The target is a UspA domain protein from Halobacteria.

Target sequence: MYDRILLPTDGSDGTQTAVEQAIEHAKTYDAELHVLHVVDQSVVDLTATPATGGIAADVLREQFDDEGQTLVETVAAQATQAGVPTTTEVVDYGHPHEKITSYATDHGIDLIVLGTHGRSGIDRHLLGSVAEKVIRTAEVPVLVVQLAE

Starting nanobody (VHH) sequence: EVQLVESGGGLVEAGGSLRLSCVASGLTSSIRSMAWFRQVPGQEREFVSHIMLVLGTTYYADSVKGRFTISRDNAKNAMYLQMNELKPDDTAVYYCAADRPVTPNFRKVSIYAFWGQGTQVTVSS

This is the structural model for those sequences.
């Protein structure tokens, strides 16, 4: 029995399958769904250019935040259409596994739903680094959704 | 001042594959979303697929899920549509579209500021 389900999403190829599974579980358990996107500090740092004294970095962070907001709002619209109460949050700058874990603790999450891989788009047999770290450190059940082929 | 040029259309037998390309030029730094639409004569443009250029997140119309794959190459300012398992119902003019910040309304024609000329895809039975 679950009351609060966390769906961390990075918008990668496996995301829609995980979204659908999270929504169906939330419907089944009459739970609220929390949709979380973390603007990955490592990705932003690697993508940023020093050409303009950091102005490109600020613009890049805003671009990631804007798309992250649209991403979580798109999932929330899908969940609302299915009758699932939904909360969204974008963490503007951080490390995904840390932010996922702290969010789960701070919000009383009792199930985390993850895809098998993230933005790397690797083979279905490889577990993404974020998912691996969350599984190792989570204090609640983790449902891992394998990318369908 | 953004120009979109599609290519890769043509005639293919049912069950076949095509790869469409869309190359953007001009003031492309403000573009963060790109999409494919298609149109059969006498009908409105129909959403096919969308990609968020920064995150790479993809969305598909139900009619093409599992058969079509959208991708991008930001270094080339290009977007692609790999179309597999083509059906006669996929016959249409395919248009590349682009806009600045992504919104949840990305399936709607009206939000896109920039459009290509279209490329014909014809699937014979």
């Amino acid at each position: 029995m679950y009351d609060r389900i966390l769906l961390p999403t990075d918008g990668s190829d496996g995301t829609q399958t995980a979204v659908e599974q999270a929504i169906e579980h939330a419907k089944t358990y009459d739970a609220e769904l929390h949709v979380l996107h973390v603007v990955d500090q490592s990705v932003v740092d690697l993508t940023a250019t020093p050409a303009t004294g950091g102005i490109a970095a600020d613009v890049l962070r805003e671009q990631f935040d804007d798309e992250g907001q649209t991403l979580v709002e798109t999932v929330a619209a899908q969940a609302t259409q299915a009758g699932v109460p939904t909360t969204t949050e974008v963490v503007d700058y951080g490390h995904p596994h840390e932010k996922i874990t702290s969010y789960a603790t701070d919000h009383g999450i009792d199930l985390i739903v993850l895809g098998t891989h993230g933005r790397s788009g690797i083979d279905r047999h490889l577990l993404g680094s974020v998912a691996e770290k969350v599984i190792r450190t989570a204090e609640v059940p983790v449902l891992v959704v394998q990318l369908a082929e | 001042e953004v120009q979109l040029v599609e290519s890769g259309g043509g005639l293919v037998e049912a069950g076949g594959s095509l790869r469409l390309s869309c190359v953007a030029s001009g003031l492309t730094s403000s573009i963060r979303s790109m999409a494919w639409f298609r149109q059969v004569p006498g009908q409105e443009r129909e959403f096919v697929s969308h990609i968020m250029l920064v995150l790479g997140t993809t969305y598909y119309a139900d009619s093409v899920k599992g058969r079509f794959t959208i991708s991008r190459d930001n270094a080339k300012n290009a977007m692609y549509l790999q179309m597999n398992e083509l059906k006669p119902d996929d016959t249409a003019v395919y248009y590349c579209a682009a806009d600045r910040p992504v919104t949840p309304n990305f399936r709607k024609v009206s939000i896109y500021a920039f459009w290509g000329q279209g490329t014909q895809v014809t699937v014979s039975s």

All structures and changes in binding described here are computed predictions, and none has been checked by experiment.

## Design 1: F106Y/I111L

Upon F106Y/I111L, the complex is predicted to form far less readily than with the starting nanobody, which remains the template for editing. In the binder's CDR3, Phe106 grazes target Thr74, while Ile111 makes no lasting contact. The variant cannot be placed reliably on the target, a loss these sparse contacts do not explain.

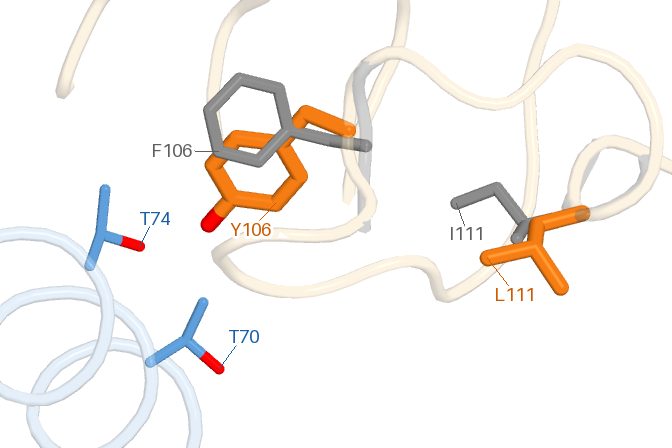
F106Y/I111L overlaid on the template's pose, with old side chains gray, new ones orange, and target Thr70 and Thr74 blue. In every panel, a dashed line is a polar contact in that particular model; the discussion ignores those that don't recur across predictions.

## Design 2: S29H/T58V

For predicted binding, S29H/T58V is inconsequential, and the template is kept. In CDR1, His29 gives up serine's faint contact with target Gln63. In CDR2, Val58 brushes target Asp13 just as the similarly shaped threonine does, suggesting that neither hydroxyl contributes much in this template.

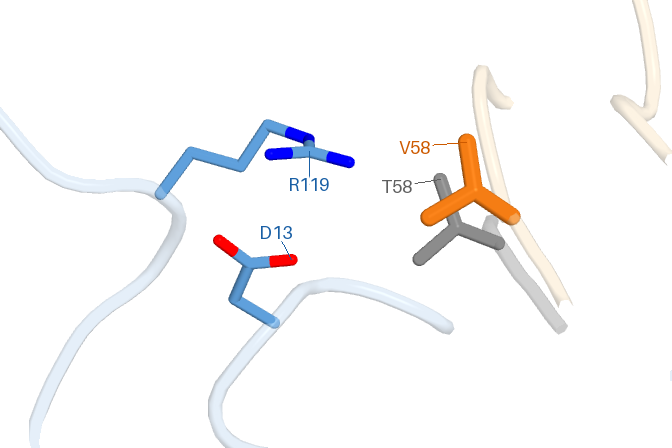
T58V beside target Asp13 and Arg119.

## Design 3: V54I/T103S

The V54I/T103S variant shows essentially unchanged predicted binding and is not adopted. Like valine, Ile54 in CDR2 lies against target Gln63, Phe64 and Glu67, with a backbone hydrogen bond to Glu67. Binder residue 103 still only skims target Thr70. The salt bridge from binder Arg32 to target Asp66 disappears with no evident net cost.

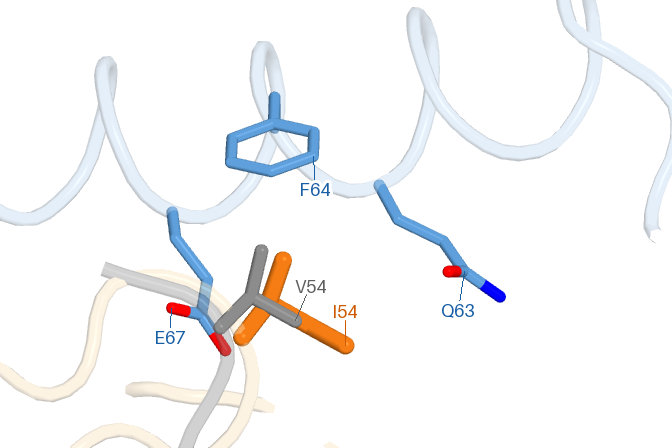
V54I with target Gln63, Phe64 and Glu67.

## Design 4: L55V/T57R

Upon L55V/T57R, the complex is expected to form much less readily, so the template stands. Its CDR2 residue Leu55 nestles against target His37, Phe64 and Glu67, while its Thr57 hydrogen-bonds to the backbone of target Gly11. The variant has no dependable pose. Valine may fall short of leucine's partners, or the long arginine may crowd the Gly11 loop.

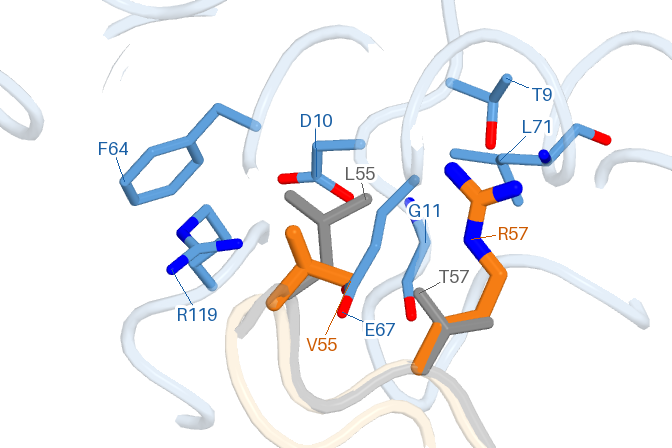
L55V/T57R overlaid on the template's pose, with target Thr9, Asp10, Gly11, Phe64, Glu67, Leu71 and Arg119.

## Design 5: T57E/P104V

For modelled binding, T57E/P104V is very harmful, and both edits are dropped. Glutamate replaces the binder hydroxyl that bonds to target Gly11 and would bring negative charge near target Asp10. Valine replaces a rigid CDR3 proline resting on target Thr70. Either change could explain why no clear binding mode emerges.

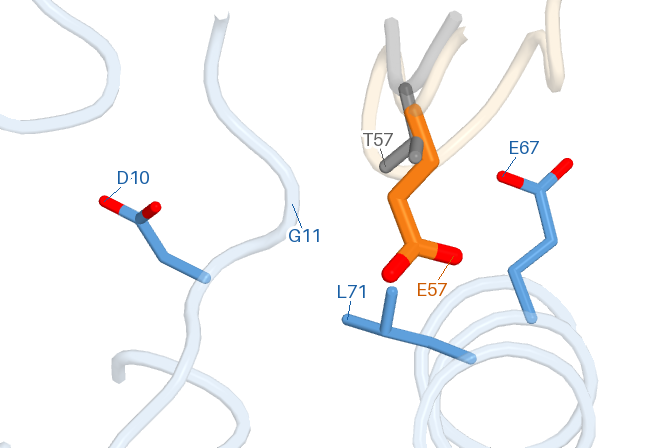
T57E overlaid on the template's pose, with target Asp10, Gly11, Glu67 and Leu71.

## Design 6: T57Q/T103H

The T57Q/T103H variant shows greatly reduced predicted binding and is set aside, with no reliable pose. Glutamine can form hydrogen bonds, but may be too long to reproduce threonine's bond to target Gly11. Histidine also adds bulk where binder Thr103 grazes target Thr70, so the cause remains open.

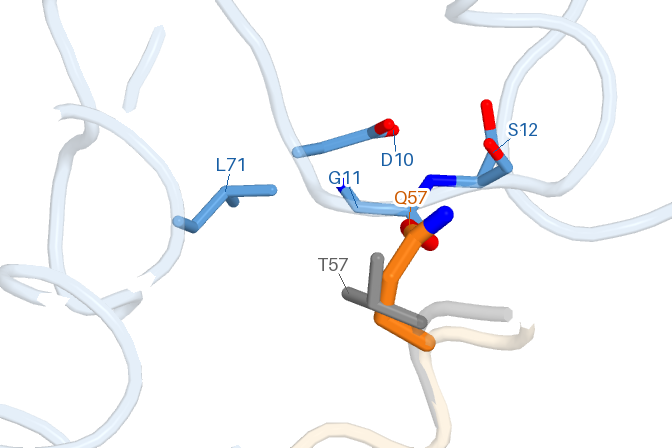
T57Q with target Asp10, Gly11, Ser12 and Leu71.

## Design 7: P104G/F106Y

Upon P104G/F106Y, the modelled complex forms far less readily, leaving the template unchanged. Glycine removes the ring that meets target Thr70 and may loosen CDR3, while tyrosine adds a hydroxyl near target Thr74. As in design 1, no convincing pose remains, which casts suspicion on the shared F106Y without isolating it.

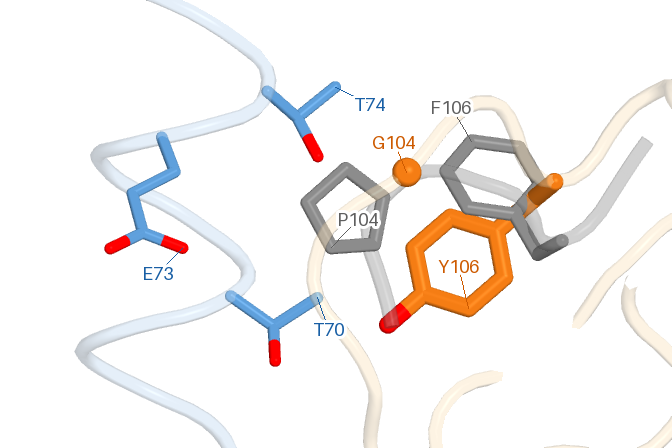
P104G/F106Y with target Thr70, Glu73 and Thr74.

## Design 8: S29D/L55V

For computed binding, S29D/L55V is severely harmful and is not kept. Binder Ser29 only brushes target Gln63 and accepts histidine in design 2. Shortening binder Leu55 beside target His37 and Phe64 is thus the likelier reason the pose becomes uncertain, although aspartate could also be repelled by this acidic surface.

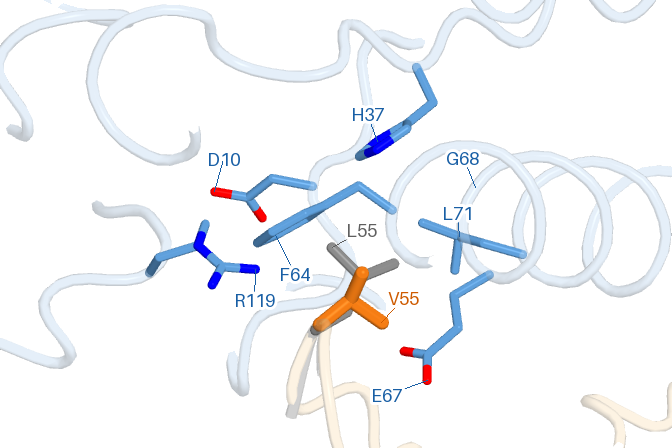
L55V overlaid on the template's pose, with target residues including His37, Phe64, Glu67 and Arg119.

## Design 9: T57S/V102E

The T57S/V102E variant shows much weaker predicted binding and is discarded. In the template's CDR3, Val102 sits against target Glu67 and Thr70, with a backbone hydrogen bond to Thr70. Glutamate there would face a like charge, plausibly explaining the lack of a settled pose. Binder Ser57 keeps a hydroxyl, but its missing methyl may matter too.

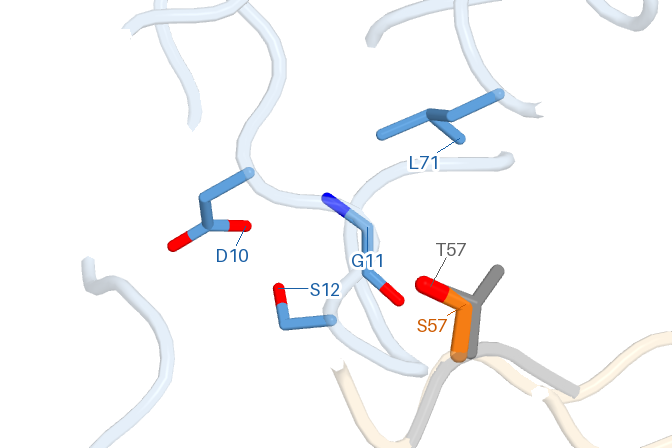
T57S with target Asp10, Gly11, Ser12 and Leu71.

## Design 10: R32D/L55Y

Upon R32D/L55Y, the complex is predicted to form far less readily, and the template is retained. Its CDR1 residue Arg32 leans on target Gln63 and pairs with target Asp66, an attraction that aspartate would turn into repulsion. Tyrosine may also overfill leucine's place beside target His37 and Phe64. The variant yields no trustworthy pose.

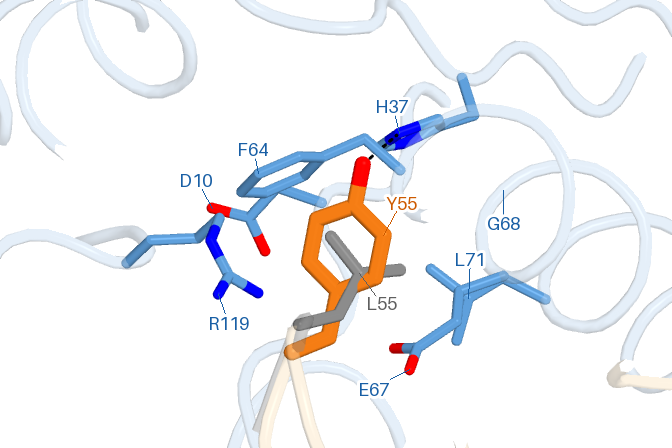
L55Y with target residues including His37, Phe64, Glu67 and Arg119.

## Design 11: D99S/I111L

For predicted binding, D99S/I111L is beneficial, and this design becomes the template. Neither CDR3 position contacts the target consistently, before or after, so contacts do not explain the gain. Removing a negative charge may suit the acidic target, or the edits may help shape the loop, but neither can be credited alone.

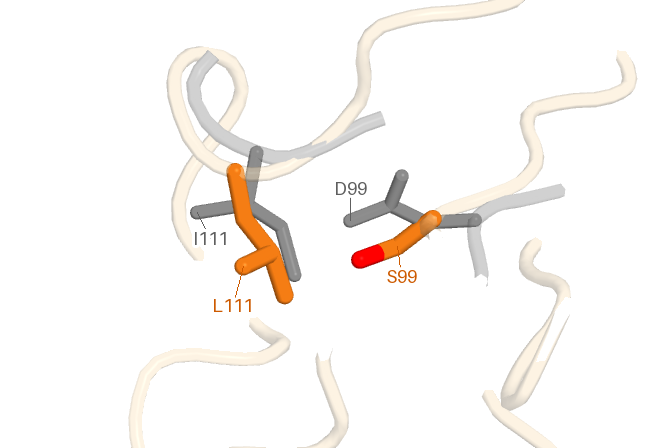
D99S/I111L, with no target residue near enough to be drawn.

## Design 12: V54I/T57I

The V54I/T57I variant shows reduced predicted binding, so design 11 remains the template. Binder Ile54 gains contact with target Gln63. Binder Ile57 touches target Gly11 and Leu71 but cannot make threonine's hydrogen bond. Elsewhere, binder Met52 and Leu55 lose touch with target Leu71 and His37, respectively. Since V54I is tolerated in design 3, T57I is the likelier cause.

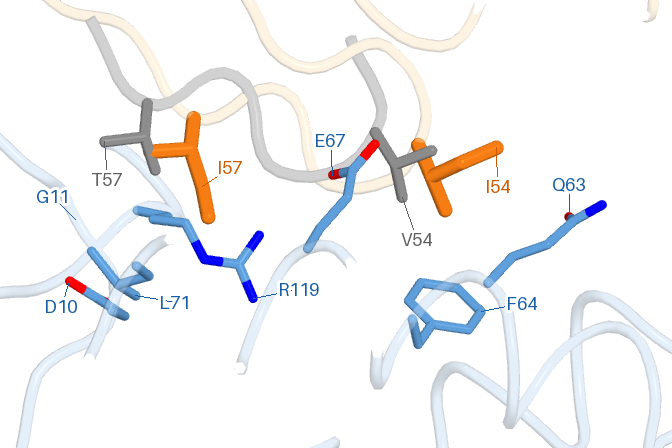
V54I/T57I with target residues including Gly11, Gln63, Phe64, Glu67 and Leu71.

## Design 13: L55I/P104V

Upon L55I/P104V, the complex is expected to form much less readily, and the edits are dropped. Isoleucine matches leucine in size but branches nearer the backbone, so it may fit target His37 and Phe64 poorly. The binder also loses Pro104, which in this template meets target Thr70 and Glu73. The variant's placement is unresolved.

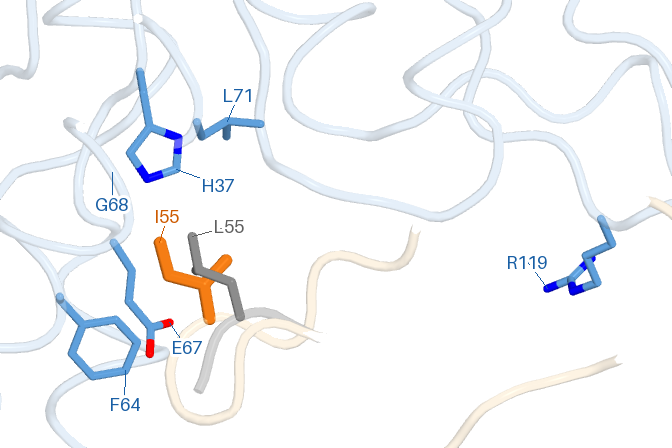
L55I with target His37, Phe64, Glu67, Gly68, Leu71 and Arg119.

## Design 14: L55Q/P104H

For modelled binding, L55Q/P104H is highly detrimental, and the template stays. Glutamine would put a polar amide against target Phe64, while histidine would replace a compact proline beside target Thr70 and Glu73. With no credible pose to inspect, poor packing at either site is only an inference.

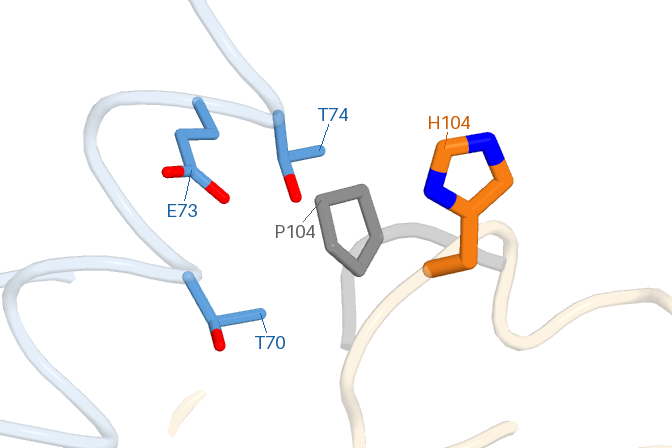
P104H overlaid on the template's pose, with target Thr70, Glu73 and Thr74.

## Design 15: V54L/G56A

The V54L/G56A variant shows improved predicted binding and becomes the template. Binder Leu54 reaches target Gln63 while preserving valine's contacts with Phe64 and Glu67, including the backbone hydrogen bond. Binder Ala56 loses glycine's marginal contact with target Glu67 but may stiffen CDR2. Isoleucine also reaches Gln63 in designs that bring no gain, so that contact alone may not explain the result.

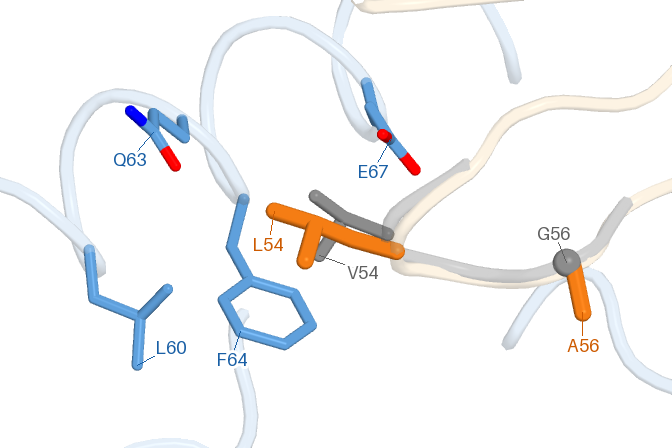
V54L/G56A with target Leu60, Gln63, Phe64 and Glu67.

## Design 16: M52I/V102L

Upon M52I/V102L, the modelled complex forms far less readily, so design 15 remains the template. Binder Met52 and Val102 both press against Glu67 and Thr70 on the target's helix. The replacements are still hydrophobic, yet no reliable pose survives, suggesting that shape matters in this shared space.

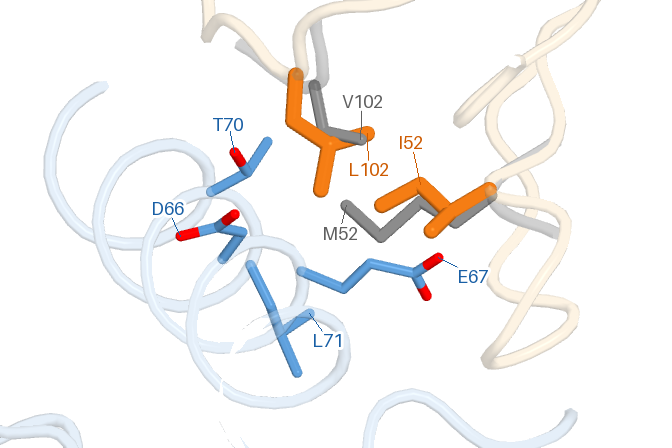
M52I/V102L overlaid on the template's pose, with target Asp66, Glu67, Thr70 and Leu71.

## Design 17: S33A/T103S

For computed binding, S33A/T103S is beneficial, and both edits are carried forward. CDR1 residue 33 has no persistent target contact in either form, and binder Ser103 skims target Thr70 as threonine does. Binder Val102 even loses its backbone hydrogen bond to Thr70, so the contacts leave the gain unexplained.

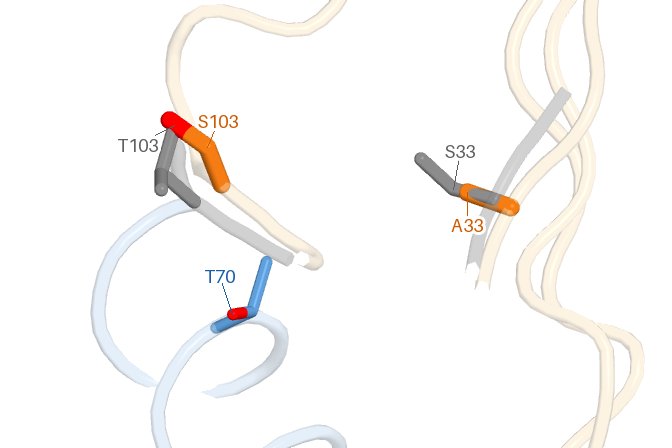
S33A/T103S with target Thr70.

## What the predictions favor

Design 17 is the best overall, carrying S33A/V54L/G56A/D99S/T103S/I111L. It is predicted to bind far better than the starting nanobody, although its interface is modelled with only moderate confidence.

Final sequence: EVQLVESGGGLVEAGGSLRLSCVASGLTSSIRAMAWFRQVPGQEREFVSHIMLLLATTYYADSVKGRFTISRDNAKNAMYLQMNELKPDDTAVYYCAASRPVSPNFRKVSLYAFWGQGTQVTVSS

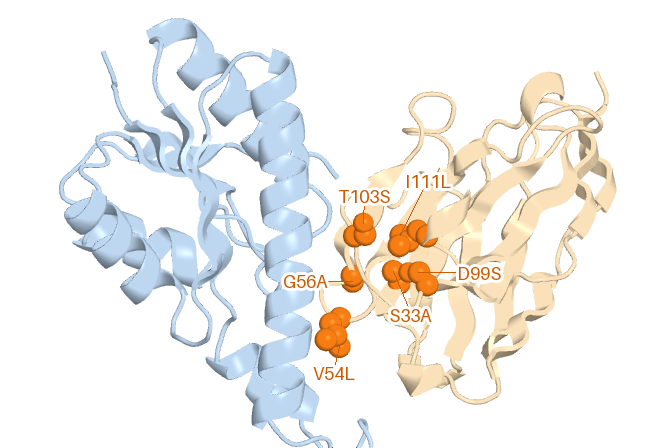
The whole final complex, with the target pale blue, the binder pale orange and side chains that differ from the start as orange spheres.

The predictions favor a binder that lays well-fitted nonpolar side chains along the target's helix from Gln63 to Thr74. Binder Leu54 and Leu55 cover target Phe64 and make backbone hydrogen bonds to Glu67, with Leu55 also reaching target His37 and Arg119. The binder's flexible Met52 and compact Val102 and Pro104 gather around target Thr70, and its aromatic Tyr59 and Phe106 meet target Thr74.

Polar groups complete the fit. A small hydroxyl-bearing residue, Thr57, bonds to the target's Gly11 backbone, and binder Arg32 supplies a positive charge, paired in the final model with target Glu67. Binder Thr58 bonds to target Asp13 in that model, though valine is tolerated there in the starting template.

The predictions argue against replacing binder Leu55, Thr57 or Pro104, reshaping Met52 and Val102 together, or adding acidic residues opposite the target's Asp66 and Glu67. Because every edit comes in a pair, each warning about a single position is an inference. The predicted gains come from modest changes that preserve this core, mostly at positions with little or no direct contact.